The starting design was a 112-residue nanobody directed at a DUF961 domain-containing protein from Collinsella. All structures and binding changes described here came from a model's predictions, and none was measured.

Target sequence: MAYKLDLNGHRFFLAGNSIAYEYDRATNQRTDKIEGVRFDVVDLQNGYEHLNVLVAGAPTLLFDPDNDEIPTGTEVVFTNLNARPYVGRNGRIAVTASADACRLANQQRGKE

Starting nanobody: EVQLVESGGGLVQAGGSLRLSCVASGITLSNFQSAWYRQPPGNERDWVATILRDNPYYADSVKGRFTVSRDNAKNTLYLQMNSLEPEDTATYYCWDRRRQIWGQGTLVTVSS

Modelled complex:
Amino acid sequence: MAYKLDLNGHRFFLAGNSIAYEYDRATNQRTDKIEGVRFDVVDLQNGYEHLNVLVAGAPTLLFDPDNDEIPTGTEVVFTNLNARPYVGRNGRIAVTASADACRLANQQRGKE
Amino acid sequence: EVQLVESGGGLVQAGGSLRLSCVASGITLSNFQSAWYRQPPGNERDWVATILRDNPYYADSVKGRFTVSRDNAKNTLYLQMNSLEPEDTATYYCWDRRRQIWGQGTLVTVSS
Repeated sequence: MAYKLDLNGHRFFLAGNSIAYEYDRATNQRTDKIEGVRFDVVDLQNGYEHLNVLVAGAPTLLFDPDNDEIPTGTEVVFTNLNARPYVGRNGRIAVTASADACRLANQQRGKE
Repeated sequence: EVQLVESGGGLVQAGGSLRLSCVASGITLSNFQSAWYRQPPGNERDWVATILRDNPYYADSVKGRFTVSRDNAKNTLYLQMNSLEPEDTATYYCWDRRRQIWGQGTLVTVSS
């Protein structure tokens, strides 16, 4: 059982999004099975450190990673953000994170 | 009024093909992101395919058999389904990012 980081109240700026693929642990290779979307965000309450958040399921991107620039200060909100520490390849503490959804903070649901 | 209308469903034997269409009215389909989902009888809605501008992405279960495309001049999203299997039986829905709306669905039944 692993400890979870408390990111409640944290604000995040989007730095990137990309299609996430599953890895085969036996071969240590990426498969062509889509896992979802990975969101690269900057945590405004943690020294502007980057956090990589997996949203599993359909690859619903907020921006086209090949053709769009993400405007500076694009804030996103996660549903059920869940983050836990692990020891990375370099022996330093890193964070793995997931969420049920990601949306633009100022996104409005149009009535029209 | 704003709506998405799917069509092209029906009964087909295993190994057969169908082409689904999704026509948007009252709204222009997003040039960025549109998708197909399906809901098998008694099950949750599953992601099938997404088109991001010109780049298609597919769920593992349909890769190589289904092709998603968009015709902006006709304001229509398509799903070409080949080599159909009984497990493809579902109500198929289109989704578009511009208004984040769903269509009414079209039933596809694949018999053995």

Residues are numbered sequentially along each chain, without an antibody numbering scheme. The nanobody lay mainly against the target loop from A58 to D64. In its CDR1, F32 and Q33 covered the stretch from target T60 onward, while framework residues Y37 and W47 met target A58. From CDR2, T50 rested on target P59, R53 formed a salt bridge with target D64, and Y57 reached target I34. In CDR3, W95, R97 and Q100 engaged target T60, L62 and Q107, respectively.

Each mutant was built on, and compared with, the best design so far, called the reference. Replacements, always in the nanobody, were carried forward only when a mutant became the reference.

## N31K+L52Y

N31 in CDR1 had no stable contact, and L52 in CDR2 only grazed target I19 and L61. Predicted binding was weaker. The mutant could not be placed reliably on the target, so any explanation is tentative, but tyrosine may have been too bulky for position 52.

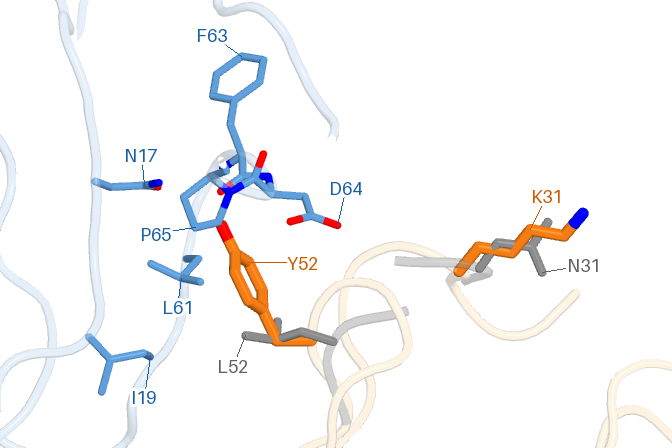
L52Y+N31K overlaid on the reference pose near target I19, L61 and D64, with old side chains gray, new ones orange and target residues blue. In every panel, a dashed line is a polar contact in that particular model; the description keeps to bonds found in a majority of the models.

## F32R+Q33I+L52I+Y57N

F32 lay against target L61, F63 and D64, and Q33 touched target T60 and hydrogen-bonded to the target L61 backbone. L52 was marginal, and Y57 covered target I34. This mutant was expected to be a weaker binder, and its pose was uncertain. Losing both aromatic rings and the glutamine's hydrogen-bonding amide may have been too much together.

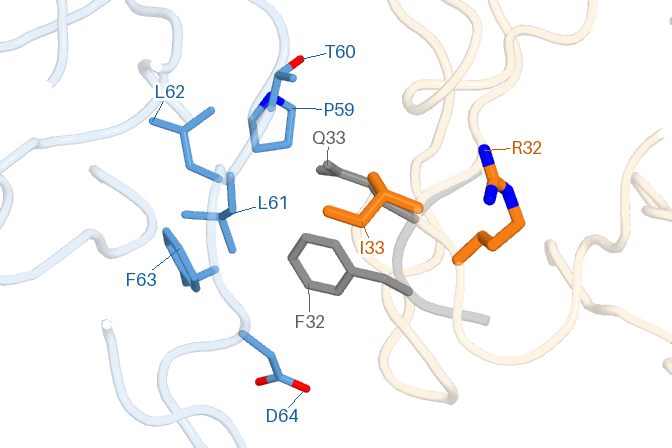
F32R+Q33I overlaid on the reference pose beside target T60, L61, F63 and D64.

## Q33W+R97W

Q33 and R97 hydrogen-bonded to the backbone of target L61 and L62, respectively. With tryptophan at both positions, predicted binding weakened and no dependable pose emerged. The large rings plausibly crowded the loop where flexible polar side chains had reached its backbone.

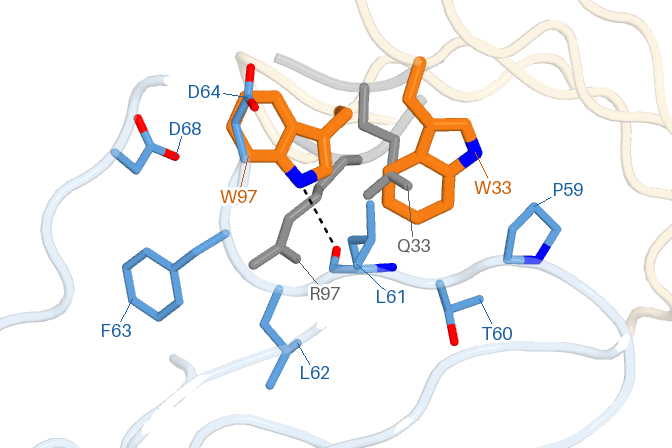
R97W+Q33W beside target T60, L61, L62 and F63.

## F32M

This replacement removed the CDR1 ring that rested on target L61, F63 and D64. Predicted binding was essentially unchanged, and the starting design remained the reference. M32 made no lasting contact, while nanobody K63 gained a hydrogen bond to the target D32 backbone. Either that bond compensated, or the ring contributed little at this stage.

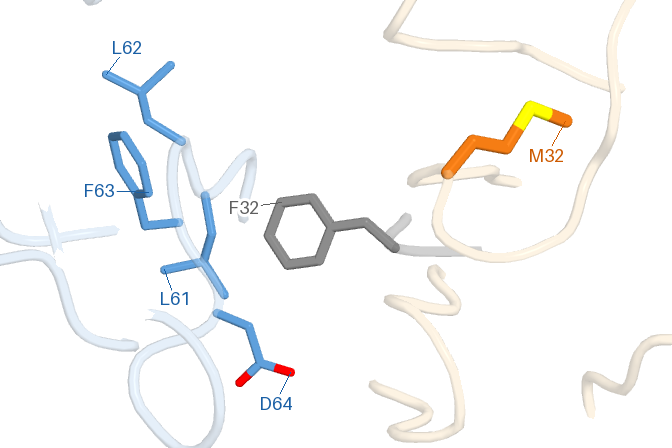
F32M beside target L61, L62, F63 and D64.

## T50E+L52R+Y57K+R99Y

In CDR2, T50 touched target P59, L52 brushed target I19 and L61, and Y57 met target I34, while R99 in CDR3 had no regular partner. The result was a weaker predicted binder with no well-defined pose. Charged side chains probably suited this largely nonpolar patch poorly.

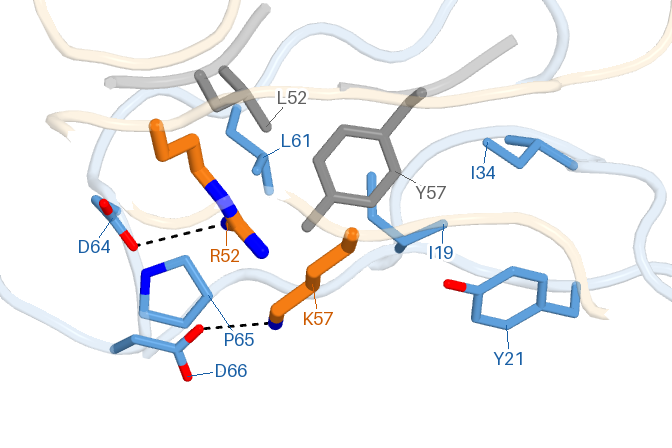
L52R+Y57K near target I19, Y21, I34 and L61.

## L52I+N55K

Both positions lay in CDR2, where L52 scarcely reached target I19 and L61 and N55 had no stable contact. Predicted binding was stronger, and this mutant became the reference. I52 settled against target L61, and K55 formed a salt bridge with target D66, although nanobody R97 lost its bond to the target L62 backbone. A closer hydrophobic fit and a positive charge facing an acidic loop could both have helped.

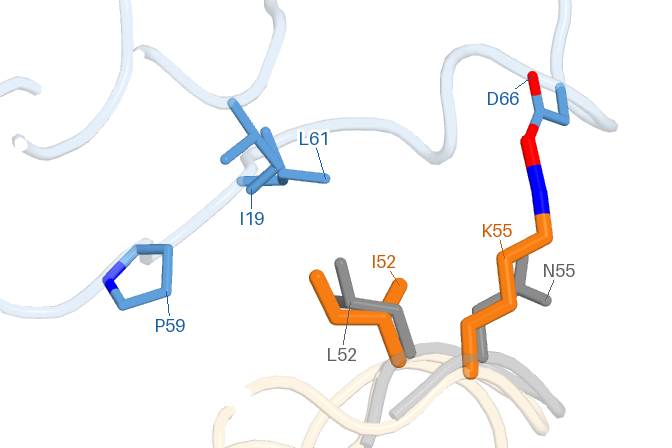
L52I+N55K near target I19, P59, L61 and D66.

## F32Y+R53K+Y58L+R97Y

F32 now spanned target L61 through D64, and R53 formed salt bridges with target D64 and D68. Y58 only skimmed target I34, as R97 did target T60 to L62 and Q107. The mutant was expected to bind more weakly. Y32 hydrogen-bonded to the backbone of target F63 and D64 but lost its nonpolar partners, and K53 touched target D64 without salt bridges. L58 stayed peripheral, and Y97 met target T60. The losses at 32 and 53 seemed the likeliest cause.

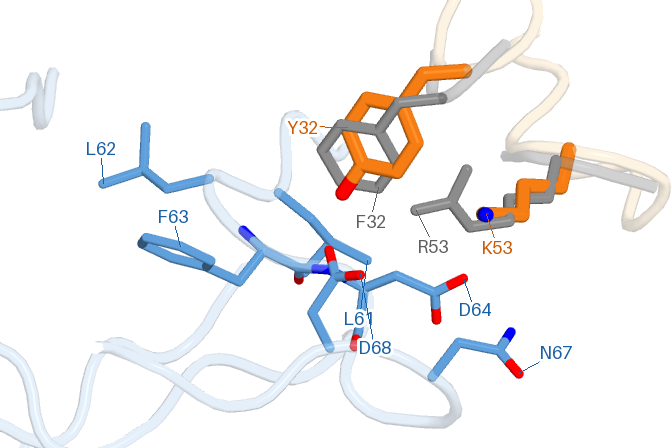
F32Y+R53K beside target L61, F63, D64 and D68.

## I52M+K55Y

I52 rested on target L61, and K55 paired with target D66. Replacing both gave weaker predicted binding. M52 reached target I19 as well as L61, but Y55 found no partner. Nanobody R53 switched from target D68 to D66, F32 lost target L62, and R97 regained its backbone bond. The added contacts apparently failed to offset these losses, which included a positive charge beside the acidic loop.

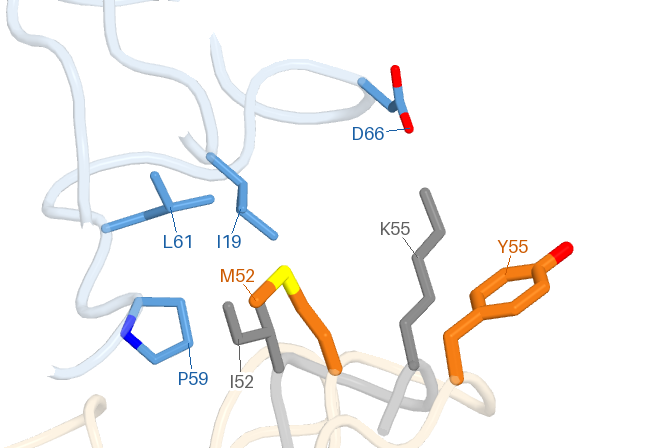
I52M+K55Y near target I19, L61 and D66.

## R53S+Y57K+R98K+Q100R

R53 bridged target D64 and D68, Y57 covered target I19 and I34, R98 had no steady partner, and Q100 hydrogen-bonded to target Q107. Predicted binding was weaker for this combination. S53 made only a hydrogen bond to target D64, and K57 traded target I19 for a hydrogen bond to target Y21. K98 and R100 behaved like their predecessors, which suggested that the cost lay in CDR2.

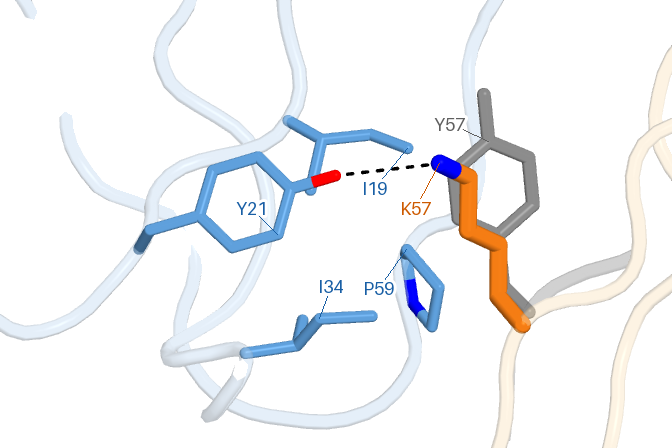
Y57K beside target I19, Y21, I34 and P59.

## Q33F+I52S+K55H+Y58V

Q33 and I52 both engaged target L61, K55 paired with target D66, and Y58 lay at the edge of target I34. This was expected to be a much weaker binder, and its placement was unreliable. The replacements probably sacrificed a backbone hydrogen bond, hydrophobic packing and a salt bridge at once.

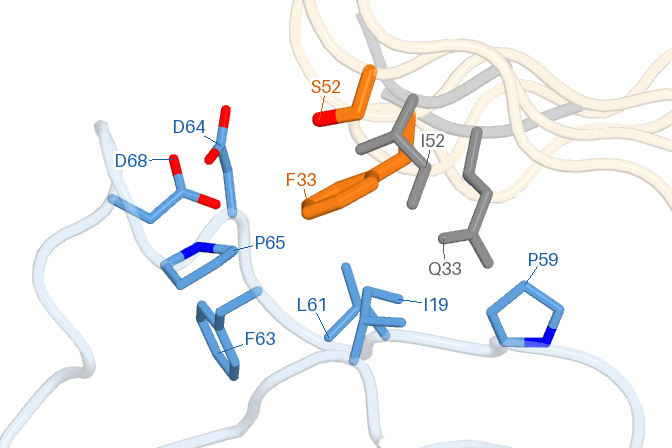
Q33F+I52S near target L61, F63 and D64.

## R97Y+Q100D

In CDR3, R97 made only glancing contact with target T60 to L62 and Q107, while Q100 hydrogen-bonded to target Q107. The pair strengthened predicted binding and entered the reference. Y97 hydrogen-bonded to the target L62 backbone and lay against target R109, with which D100 formed a salt bridge. A less positive CDR3 probably suited that arginine. R97Y had also appeared in a weaker mutant, so its value alone was unresolved.

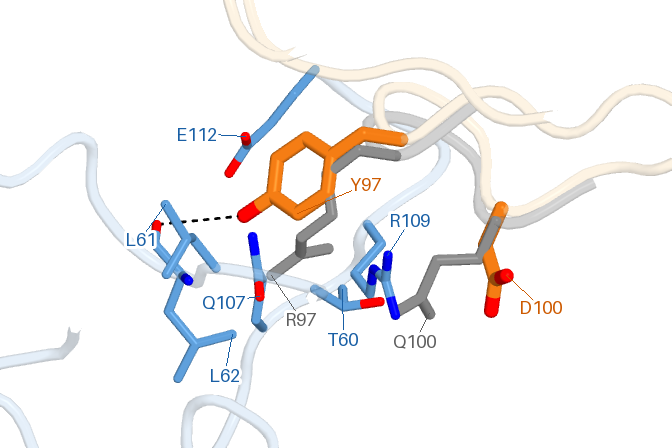
R97Y+Q100D near target L62, Q107 and R109.

## I52Y+Y57W+Y97V+R98H

I52 touched target L61, Y57 covered target I19 and I34, Y97 linked target L62 and R109, and R98 now hydrogen-bonded to the target E112 backbone. Predicted binding was far weaker, with no trustworthy pose. Larger rings may have crowded CDR2, while valine was probably too short to fill the tyrosine's role.

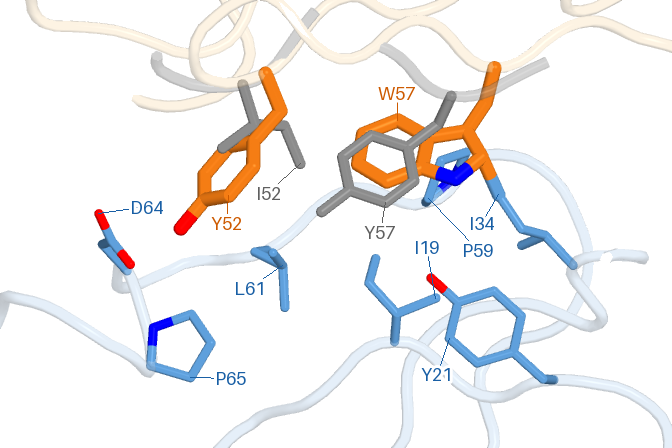
Y57W+I52Y near target I19, I34 and L61.

## S34T

S34 in CDR1 had no persistent contact with the target. The threonine mutant was expected to be a stronger binder and became the reference. T34 made no contact either, but nanobody Y97 gained packing against target T60 and L62. The added methyl group may have acted indirectly by adjusting the neighbouring CDR3.

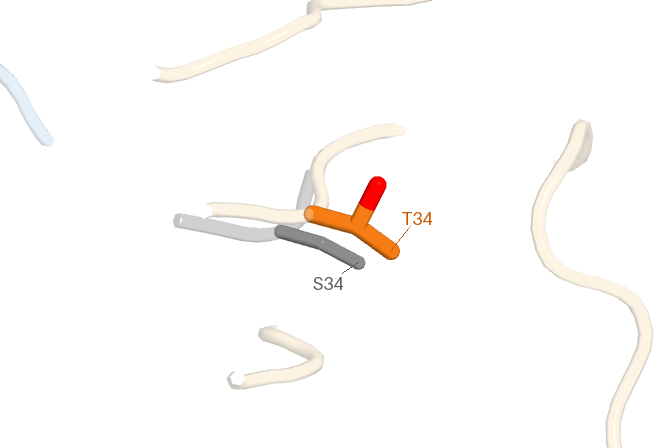
S34T, with no target residue close enough to be drawn.

## F32V+Y57L

F32 lay along target L61 to D64, and Y57 against target I19 and I34. With both rings replaced, predicted binding weakened. V32 lost contact, whereas L57 kept both partners and added target P59. Nanobody I52 and R53 also reached target D64 and N67, respectively. Position 32 was the likelier culprit, though F32M had shown that an earlier reference tolerated losing this ring.

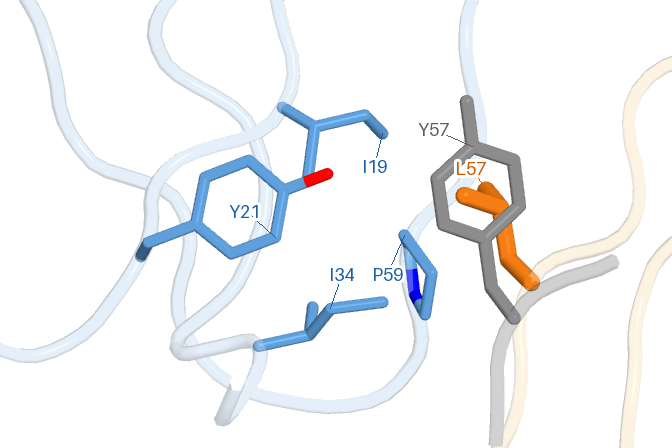
Y57L beside target I19, Y21, I34 and P59.

## I52V+R53N+K55E+Y97F

I52 met target L61, R53 and K55 paired with the aspartates at target 64, 66 and 68, and Y97 engaged target T60, L62 and R109. A much weaker binder was predicted, and its pose remained unresolved. Removing both positive charges and placing glutamate beside the acidic loop probably introduced repulsion, although the other replacements may have contributed.

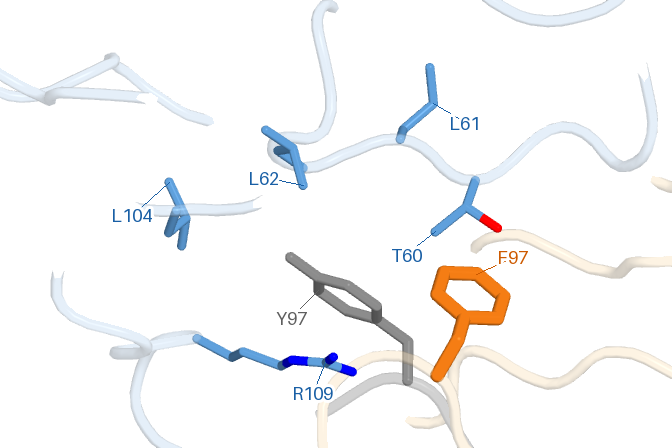
Y97F overlaid on the reference pose near target T60, L62 and R109.

## G26R+T28S+S30T+Y57L

In CDR1, G26 grazed target E112, the T28 backbone hydrogen-bonded to it, and S30 had no stable partner. Y57 covered target I19 and I34. Predicted binding was stronger, and all four replacements passed into the reference. None of the new CDR1 residues held a contact, and L57 kept the tyrosine's partners. Nanobody R53 gained target N67, and R99 formed a backbone-to-backbone hydrogen bond with target G110. The benefit may have been indirect, since contacts at the replaced positions did not explain it.

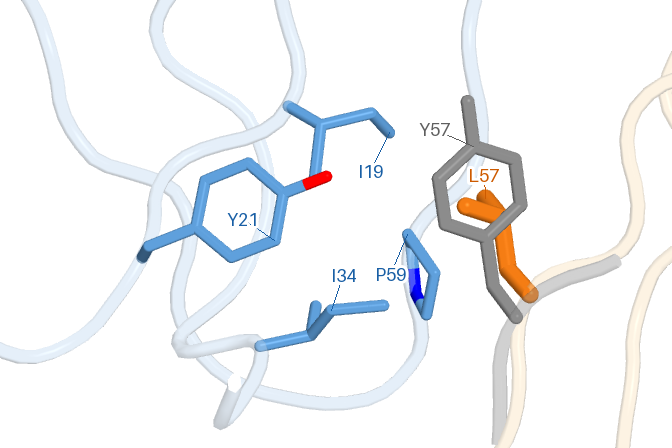
Y57L near target I19, Y21, I34 and P59.

## Y97R+R99N

Y97 rested on target T60, L62 and R109, while R99 lay along target G110 and E112. This mutant was expected to be a weaker binder. R97 kept target T60 and hydrogen-bonded to the target L61 backbone, but N99 made no lasting contact, and nanobody D100 no longer packed against target R109. CDR3 appeared to have loosened its hold on the target's C-terminal tail.

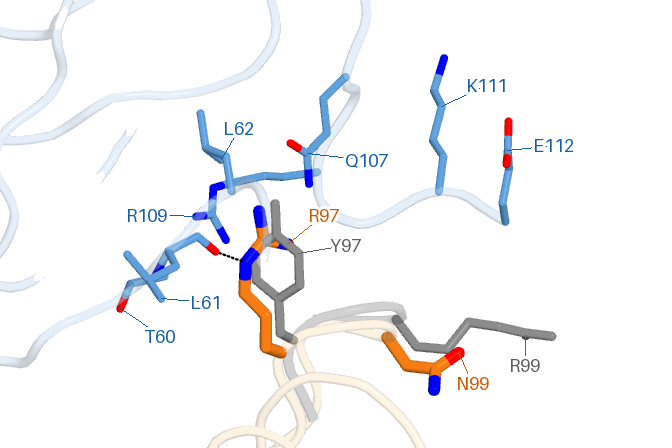
Y97R+R99N near target T60, L61, R109 and E112.

## F32L+T50N

F32 covered target L61 to D64, and T50 in CDR2 just reached target P59. Predicted binding became far weaker. N50 hydrogen-bonded to the target P59 backbone, but L32 lost contact and nanobody Y97 came away from target R109. As with F32V, the ring may have mattered more in the developed interface, though a penalty from T50N could not be excluded.

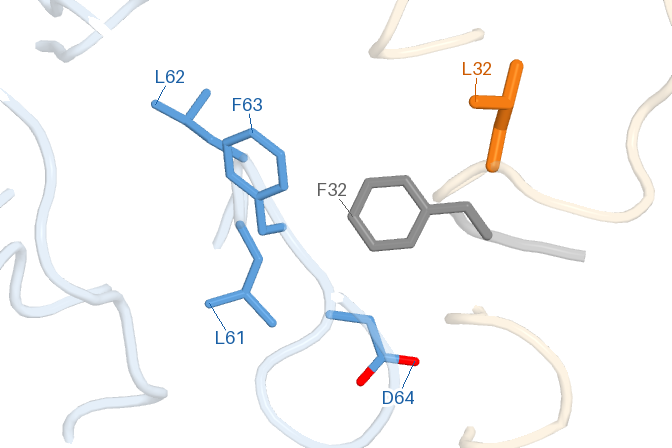
F32L beside target L61, L62, F63 and D64.

## What the predictions favored

The best design carried G26R+T28S+S30T+S34T+L52I+N55K+Y57L+R97Y+Q100D. It had a confidently modelled interface and was expected to be a far stronger binder than the starting design.

Final nanobody: EVQLVESGGGLVQAGGSLRLSCVASRISLTNFQTAWYRQPPGNERDWVATIIRDKPLYADSVKGRFTVSRDNAKNTLYLQMNSLEPEDTATYYCWDYRRDIWGQGTLVTVSS

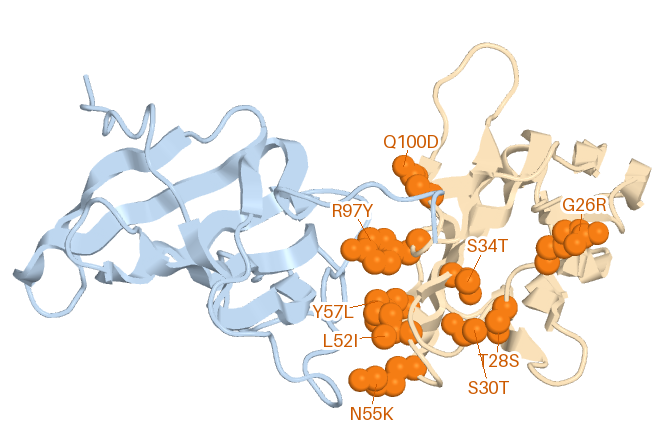
The whole final complex, with the target pale blue, the nanobody pale orange and side chains differing from the start as orange spheres.

The predictions favored a mainly hydrophobic hold on the target loop from A58 to D64. Nanobody Y37, W47, F32, I52 and Y97 supplied it, with Q33 hydrogen-bonding to the target L61 backbone. Position 57 suited leucine or tyrosine against target I19 and I34, and threonine was preferred over serine at 34 without touching the target.

On either side, the predictions favored complementary charge: nanobody R53 and K55 for target D64, D66 and D68, and nanobody D100 for target R109, with R99 following the tail alongside.

Since most replacements were tested in groups, the warnings were less certain. Weaker predicted binding accompanied removal of positive charge at 53 or 55, aromatic or polar residues at 52, lysine at 57, and any replacement of Q33. Once the interface had developed, the predictions also argued against exchanging F32 for a smaller aliphatic residue or giving up Y97.